Fitting a nanobody to a Neisseria YbjN domain-containing protein

How can a binder cover greasy side chains while satisfying the charges and backbone groups beside them? This site on a Neisseria YbjN domain-containing protein mixes aromatic, aliphatic and polar residues on its strands, next to a highly charged helical stretch. The binder is a 126-residue nanobody. All structures and outcomes here are computed rather than measured, with changes in binding reflecting a model's assessment of each predicted interface.

Target sequence: MKDVNSVNKIIKTFFEKKEWRFQEVKLKERNFYAFFIYFHKVESDDDNSWSIMLHIDEEGRFIQLLSILNTRELKFMEEKIKLFEFLFEINQKHKLIKCGYSNNKITYFVDVLVGDSLLTDEQLDRAFSAMLYNLNYSHENIKDYLE

Starting nanobody: EVQLVESGGGLVQPGGSLRLSCAASGRTSNRIVMAWFRQAPGQEREFVAGIVMIIDKTLYADSVRGRFTNSRDNSKNTLYLQMNSLRAEDTAVYYCAAQLLDLDTTTTLGEDDYYWGQGTLVTVSS

Numbering is sequential along each chain, with no antibody scheme. Residues belong to the binder unless marked as the target's. Each design is made from and compared with the running best, initially the starting nanobody.

Q: Is the Asp102Ser, Leu109Lys, Gly110Tyr variant predicted to hold onto the target as well as before?

A: No, it is predicted to hold on far less well. In CDR3, Leu109 rests against target Gln23 and Val25 and pairs its backbone with target Glu24 and Lys26. Added charge and neighbouring bulk may disturb that pairing, but the variant has no reliable pose to inspect.

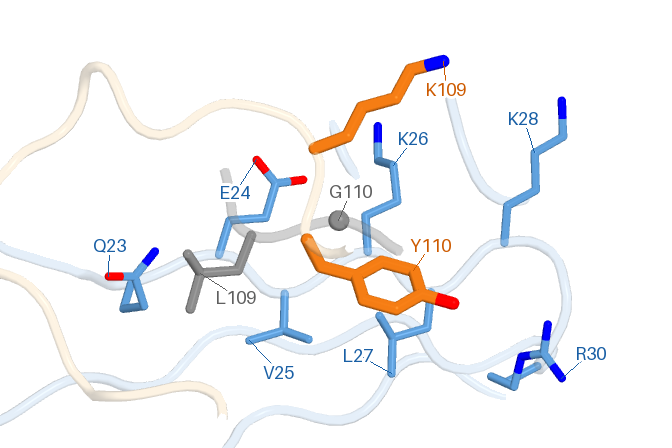
Leu109Lys and Gly110Tyr are overlaid on the earlier pose near target Gln23 to Lys28, with old side chains gray, new ones orange and target residues blue. These views use one predicted model apiece and draw its polar contacts as dashes; the text counts only contacts that most of the models share.

Q: True or false: Leu101Phe with Glu111Tyr strengthens predicted binding.

A: False; predicted binding gets much weaker. Leu101 lies against target Gln23, Phe36 and Tyr38, while Glu111 hydrogen-bonds to the backbone of target Lys28 and Glu29. Tyrosine removes a like charge near target Glu29, but the two rings may fit poorly. Their placement is uncertain.

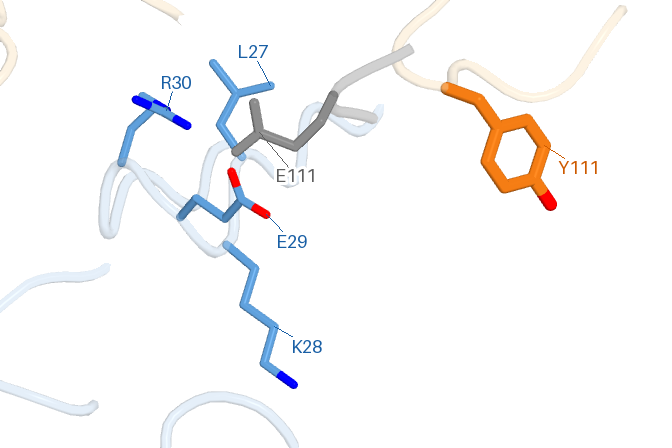
Glu111Tyr is overlaid on the earlier pose beside target Leu27 to Arg30.

Q: Do Val52Tyr, Asp102His and Thr108Arg favour modelled binding or disfavour it?

A: They strongly disfavour it in the model. Val52 in CDR2 touches target Phe32, and Thr108 in CDR3 hydrogen-bonds to target Glu24. All three replacements are larger, so crowding is plausible, though no dependable pose emerges.

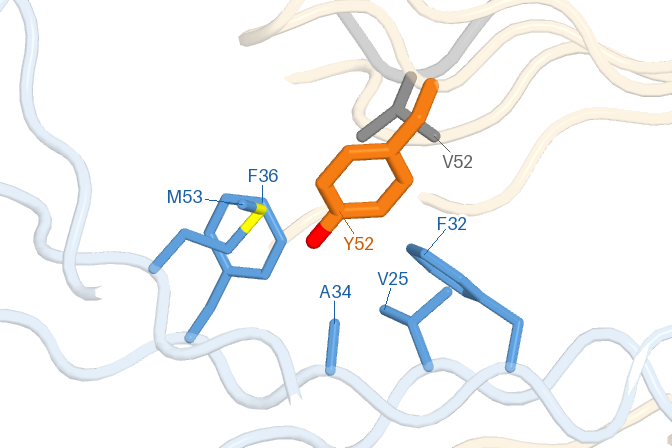
Val52Tyr is shown with target Val25, Phe32, Phe36 and Met53.

Q: Do Val52Arg, Asp102Asn and Leu109Tyr sacrifice predicted binding strength?

A: Yes, much of the predicted strength is sacrificed, and the pose becomes uncertain. Arginine brings charge to valine's nonpolar contact with target Phe32, and tyrosine may be too broad for leucine's place beside target Val25.

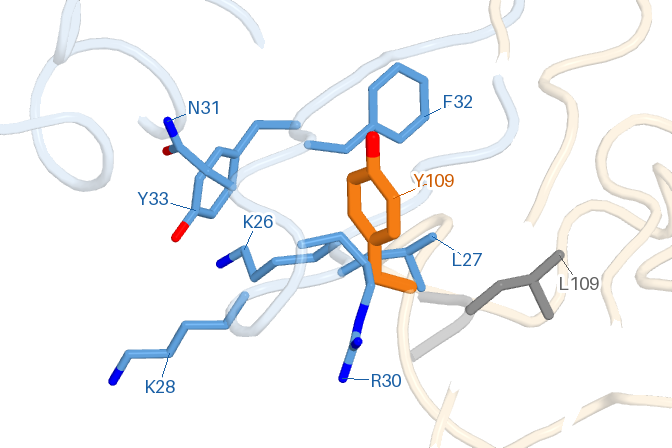
Leu109Tyr is overlaid on the earlier pose with target Lys26, Leu27, Arg30 and Phe32.

Q: Do Leu109Glu and Gly110Tyr make a better or a worse predicted binder?

A: A far worse predicted binder, which the model cannot place securely. Glutamate puts a carboxylate where leucine meets target Val25. Gly110 only grazes target Lys26 and Leu27, but its flexibility may help the loop fit.

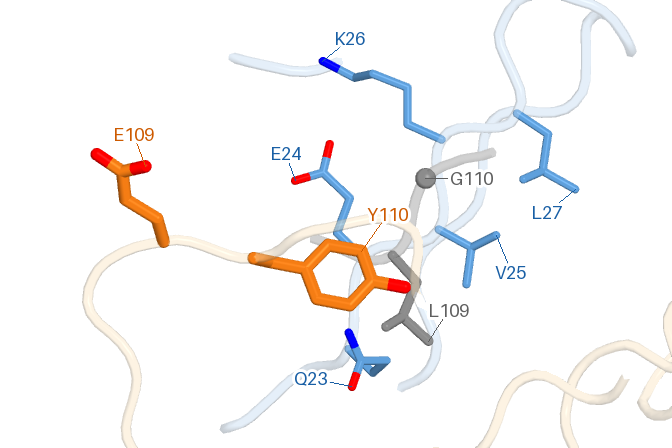
Leu109Glu and Gly110Tyr are overlaid on the earlier pose along target Gln23 to Leu27.

Q: Should I prioritize Val52Met, Ile55Trp and Leu59Tyr when choosing binders to make?

A: No, deprioritize them; predicted binding falls sharply. In CDR2, Val52 meets target Phe32, Ile55 meets target Met53 and Leu66, and Leu59 meets target Arg30. Enlarging all three may overfill the available space, although the new contacts are unresolved.

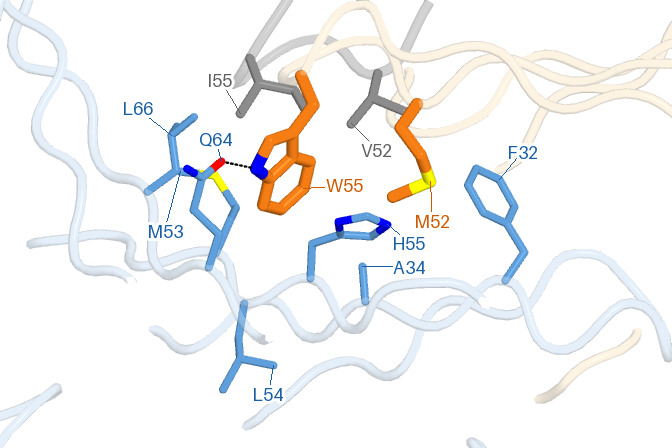
Ile55Trp and Val52Met are shown with target Phe32, Met53, His55 and Leu66.

Q: Is the Asp56Met, Gly110Phe variant expected to hold on as well as before?

A: No, its expected hold is much weaker, with no trustworthy pose. Asp56 in CDR2 forms a salt bridge with target Lys105, which methionine cannot reproduce. Phenylalanine may also restrict CDR3 where glycine leaves it free.

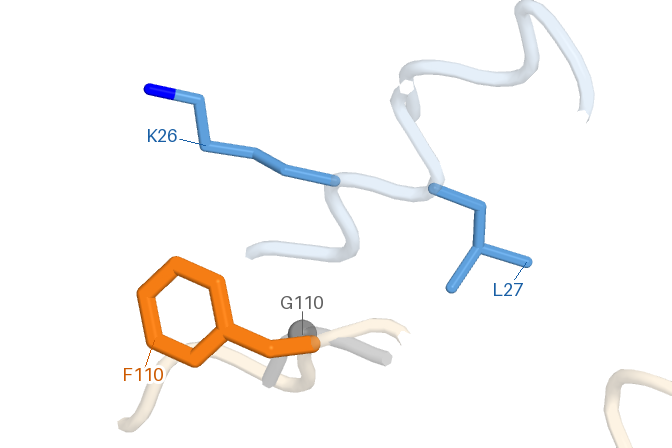
Gly110Phe is shown beside target Lys26 and Leu27.

Q: True or false: Leu59Arg with Leu109Gly strengthens computed binding.

A: False; computed binding weakens greatly, and the complex is poorly defined. Arginine could repel target Arg30, which Leu59 touches. Glycine removes the side chain covering target Gln23 and Val25 and may loosen the backbone pairing.

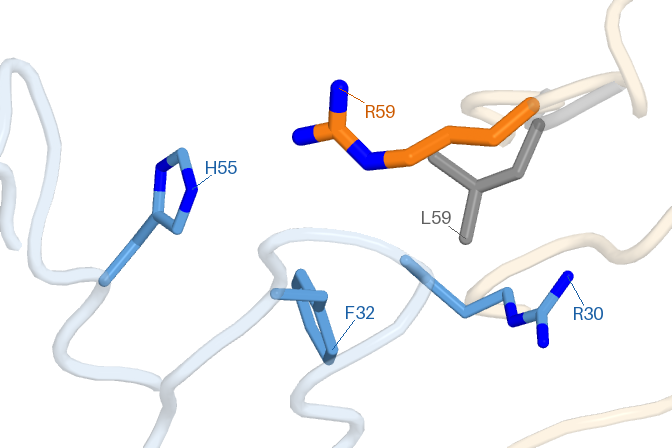
Leu59Arg is overlaid on the earlier pose near target Arg30, Phe32 and His55.

Q: Do Ile32Tyr and Leu103Asp favour predicted binding or disfavour it?

A: They heavily disfavour it in the prediction. Ile32 in CDR1 contacts target Phe36, and Leu103 in CDR3 contacts target Phe22 and Tyr38. Burying aspartate against those rings would probably be costly, but without a credible pose either edit could be responsible.

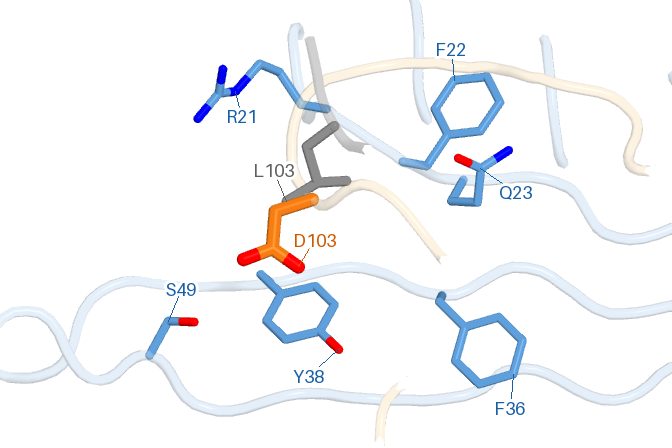
Leu103Asp is overlaid on the earlier pose near target Arg21, Phe22 and Tyr38.

Q: Do Asp104Glu and Leu109Ile sacrifice modelled binding strength?

A: Yes, modelled strength drops steeply, leaving no settled pose. Asp104 forms a salt bridge with target Arg21, and glutamate keeps the charge but lengthens the reach. Isoleucine branches closer to the backbone that pairs with target Glu24 and Lys26. Shape seems to matter even when chemistry is conserved.

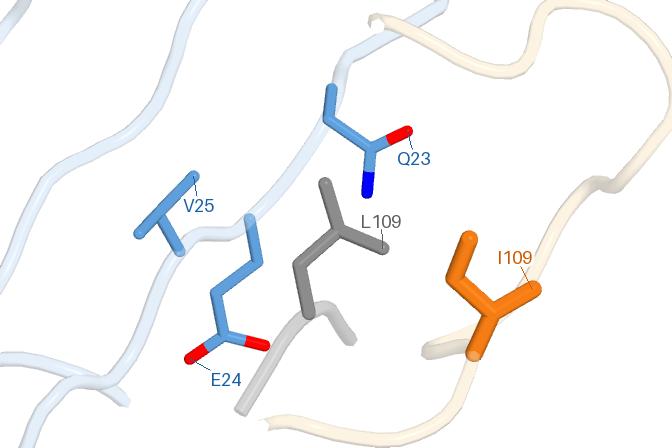
Leu109Ile is overlaid on the earlier pose beside target Gln23, Glu24 and Val25.

Q: Do Val33Ile, Ile54Glu and Asp104Asn make a better or a worse predicted binder?

A: A better predicted binder, and all three edits enter the running best. Val33 in CDR1 has no steady contact, whereas the longer Ile33 reaches target Val25 and Phe36. In CDR2, position 54 trades nonpolar contact with target Met53, Leu66 and Ile68 for a hydrogen bond to target Ser51. Asn104 gives up the salt bridge to target Arg21 for a backbone hydrogen bond with target Gln23.

Elsewhere, Arg31 gains contact with target Tyr38 and Ser49, and Val52 replaces Ile32 against target Phe36. No single edit can take the credit.

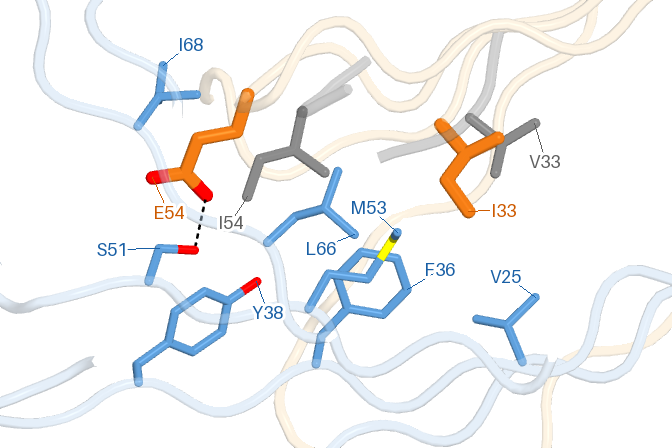
Ile54Glu and Val33Ile are shown with target Val25, Phe36, Ser51 and Met53.

Q: Is the Leu103Pro, Thr105Ala, Thr107Ser variant predicted to hold on as well as before?

A: Yes, about as well in the prediction, so the running best stands. Pro103 keeps target Tyr38 but releases target Arg21 and Phe22, and Ala105 loses threonine's backbone pairing with target Phe22. Ser107 now pairs with the backbone of target Phe22 and Glu24, and Thr106 engages target Phe22, which may compensate.

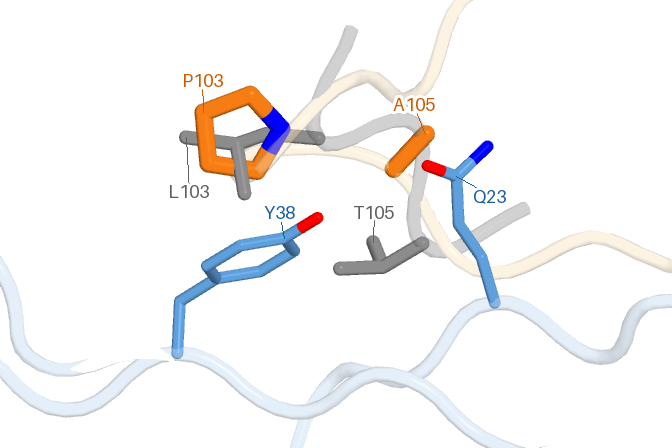
Leu103Pro and Thr105Ala are shown near target Gln23 and Tyr38, with the old binder overlaid on the new pose.

Q: True or false: Ile32Val with Asp56Ser strengthens predicted binding.

A: False; predicted binding gets far weaker. Position 32 has no steady contact before or after, while Ser56 only brushes target Lys105. The missing salt bridge is the likelier cause, though an indirect effect of Val32 remains possible.

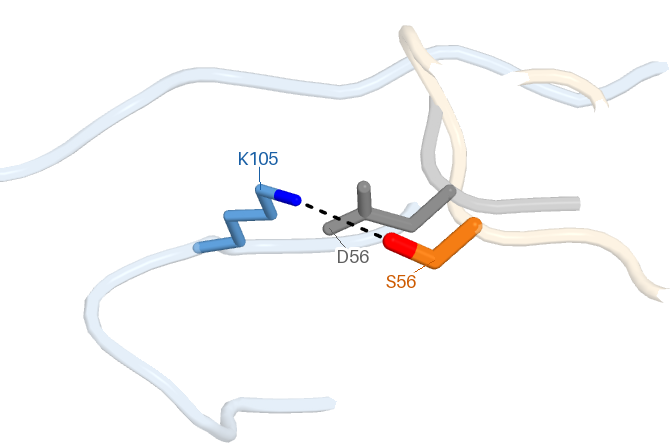
Asp56Ser is shown beside target Lys105.

Q: Do Lys57Gly, Asp102Leu and Leu109Val favour computed binding or disfavour it?

A: They strongly disfavour computed binding, and the placement is unreliable. Glycine removes the CDR2 side chain lying against target Met53, while valine may be too short to replace leucine over target Gln23 and Val25.

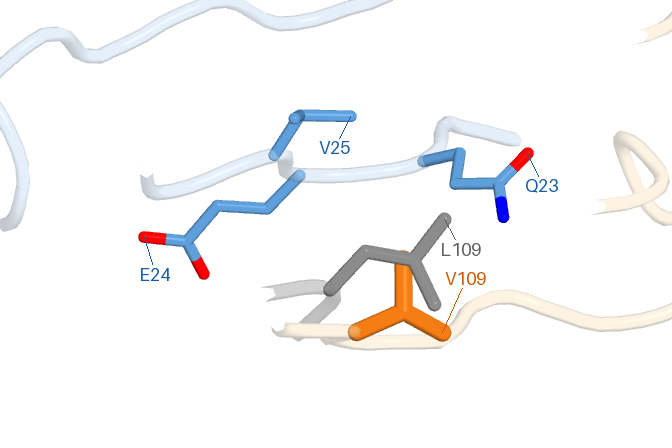
Leu109Val is shown with target Gln23, Glu24 and Val25.

Q: Do Lys57Pro, Asp102Gly and Leu103Gln sacrifice expected binding strength?

A: Yes, a great deal of expected strength is lost. Lys57 touches target Met53, and Leu103 covers target Phe22 and Tyr38, where a polar amide may fit less well. Proline and glycine could also reshape their loops, but no clear pose settles the matter.

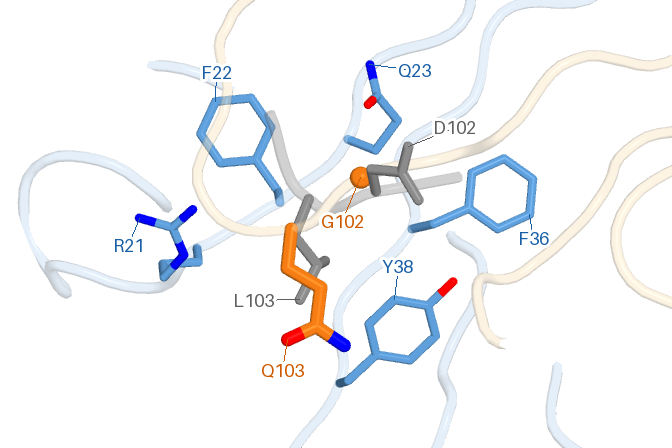
Leu103Gln and Asp102Gly are overlaid on the earlier pose near target Phe22, Gln23 and Tyr38.

Q: Do Asp56Ser and Thr105Ala make a better or a worse predicted binder?

A: A much worse predicted binder. Ser56 loses target Lys105, Ala105 loses the backbone pairing with target Phe22, and Leu103 leaves that ring too. Since Thr105Ala is tolerated in an earlier combination, suspicion again falls on the broken salt bridge.

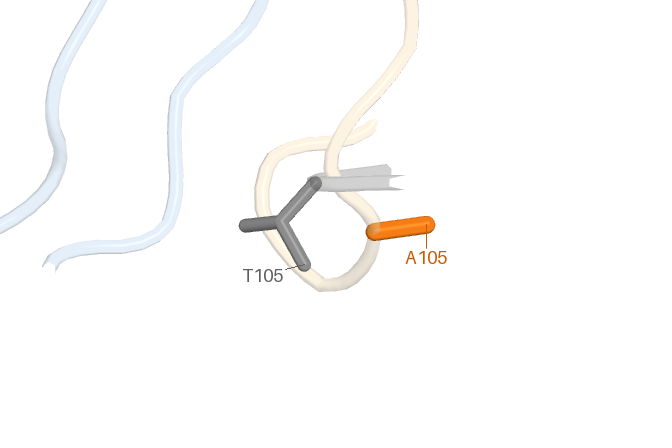
Thr105Ala is shown with the old binder overlaid on the new pose and no target residue near enough to draw.

Q: Should I prioritize Leu101Ala with Asp102Asn?

A: No, deprioritize the pair; predicted binding falls. Leu101 reaches target Phe36, whereas alanine touches target Gln23 instead, and Asn102 gains a backbone hydrogen bond to that glutamine. Ile32 and Thr106 gain contacts, but Arg31 loses target Tyr38 and Ser49, and Ile33 loses target Val25. The losses apparently outweigh the gains.

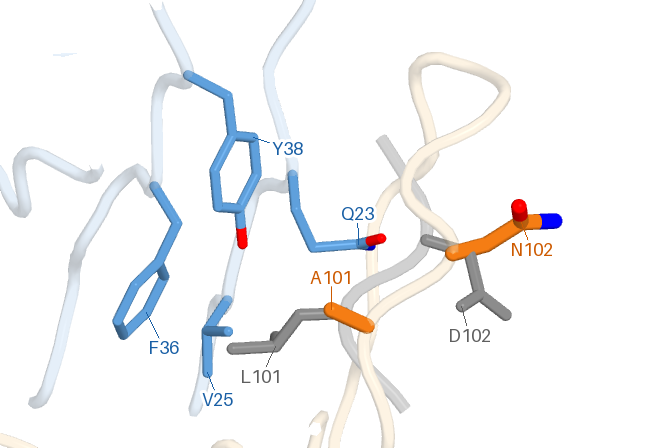
Leu101Ala and Asp102Asn are shown with target Gln23, Val25, Phe36 and Tyr38.

Q: Is the Gln99Met, Leu103Pro variant predicted to hold on as well as before?

A: Yes, and even better in the prediction, so it becomes the running best. Gln99 in CDR3 only skims target Val25 and Leu27, whereas nonpolar Met99 settles against target Val25, which Leu109 relinquishes. Pro103 releases target Arg21 and Phe22 but keeps target Tyr38, and Thr106 takes up target Phe22. Methionine plausibly suits the greasy valine and proline may steady the loop, but neither edit is tested alone.

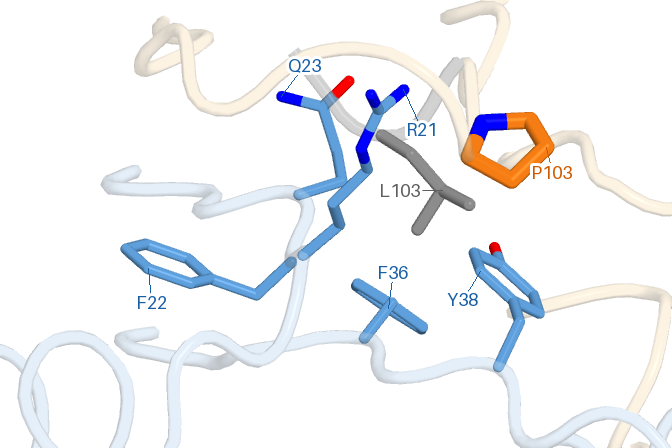
Leu103Pro is shown with target Arg21, Phe22, Gln23, Phe36 and Tyr38.

The best design overall carries Val33Ile, Ile54Glu, Gln99Met, Leu103Pro and Asp104Asn. Its interface is confidently modelled, and its predicted binding is far better than the starting nanobody's.

Final sequence: EVQLVESGGGLVQPGGSLRLSCAASGRTSNRIIMAWFRQAPGQEREFVAGIVMEIDKTLYADSVRGRFTNSRDNSKNTLYLQMNSLRAEDTAVYYCAAMLLDPNTTTTLGEDDYYWGQGTLVTVSS

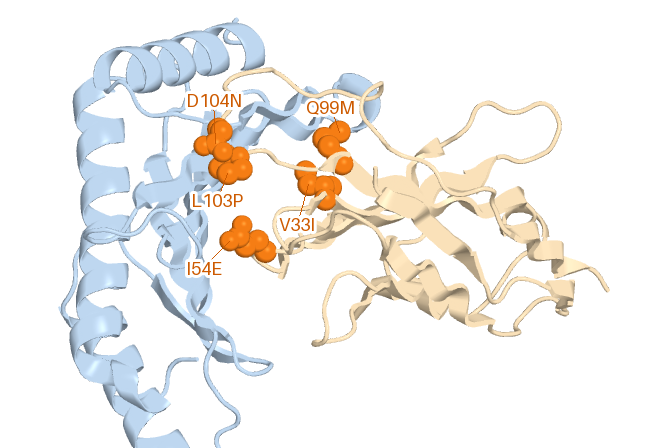
The whole final complex shows the target in pale blue and the binder in pale orange, with side chains that differ from the start as orange spheres.

The predictions favour a CDR3 that runs along the target's strand, with Leu109 pairing its backbone to target Glu24 and Lys26. Polar neighbours support it: Asp102 and Thr107 make backbone hydrogen bonds with target Gln23, Thr108 bonds to target Glu24, and Glu111 to the backbone of target Lys28 and Glu29.

They also favour moderately sized nonpolar side chains over the greasy surface: Ile33 and Met99 on target Val25, Ile33, Val52 and Leu101 on target Phe36, Pro103 on target Tyr38, and Ile55 on target Met53 and Ile68. Around these sit matched polar partners, above all Asp56 for target Lys105, along with Glu54 for target Ser51 and Arg31 for target Ser49.

The predictions argue against replacing Leu109 or Asp56, putting rings at position 110, enlarging Val52, resizing Leu101 or making position 103 polar. Every design combines edits, so these are inferences, strongest where the same position recurs with different partners.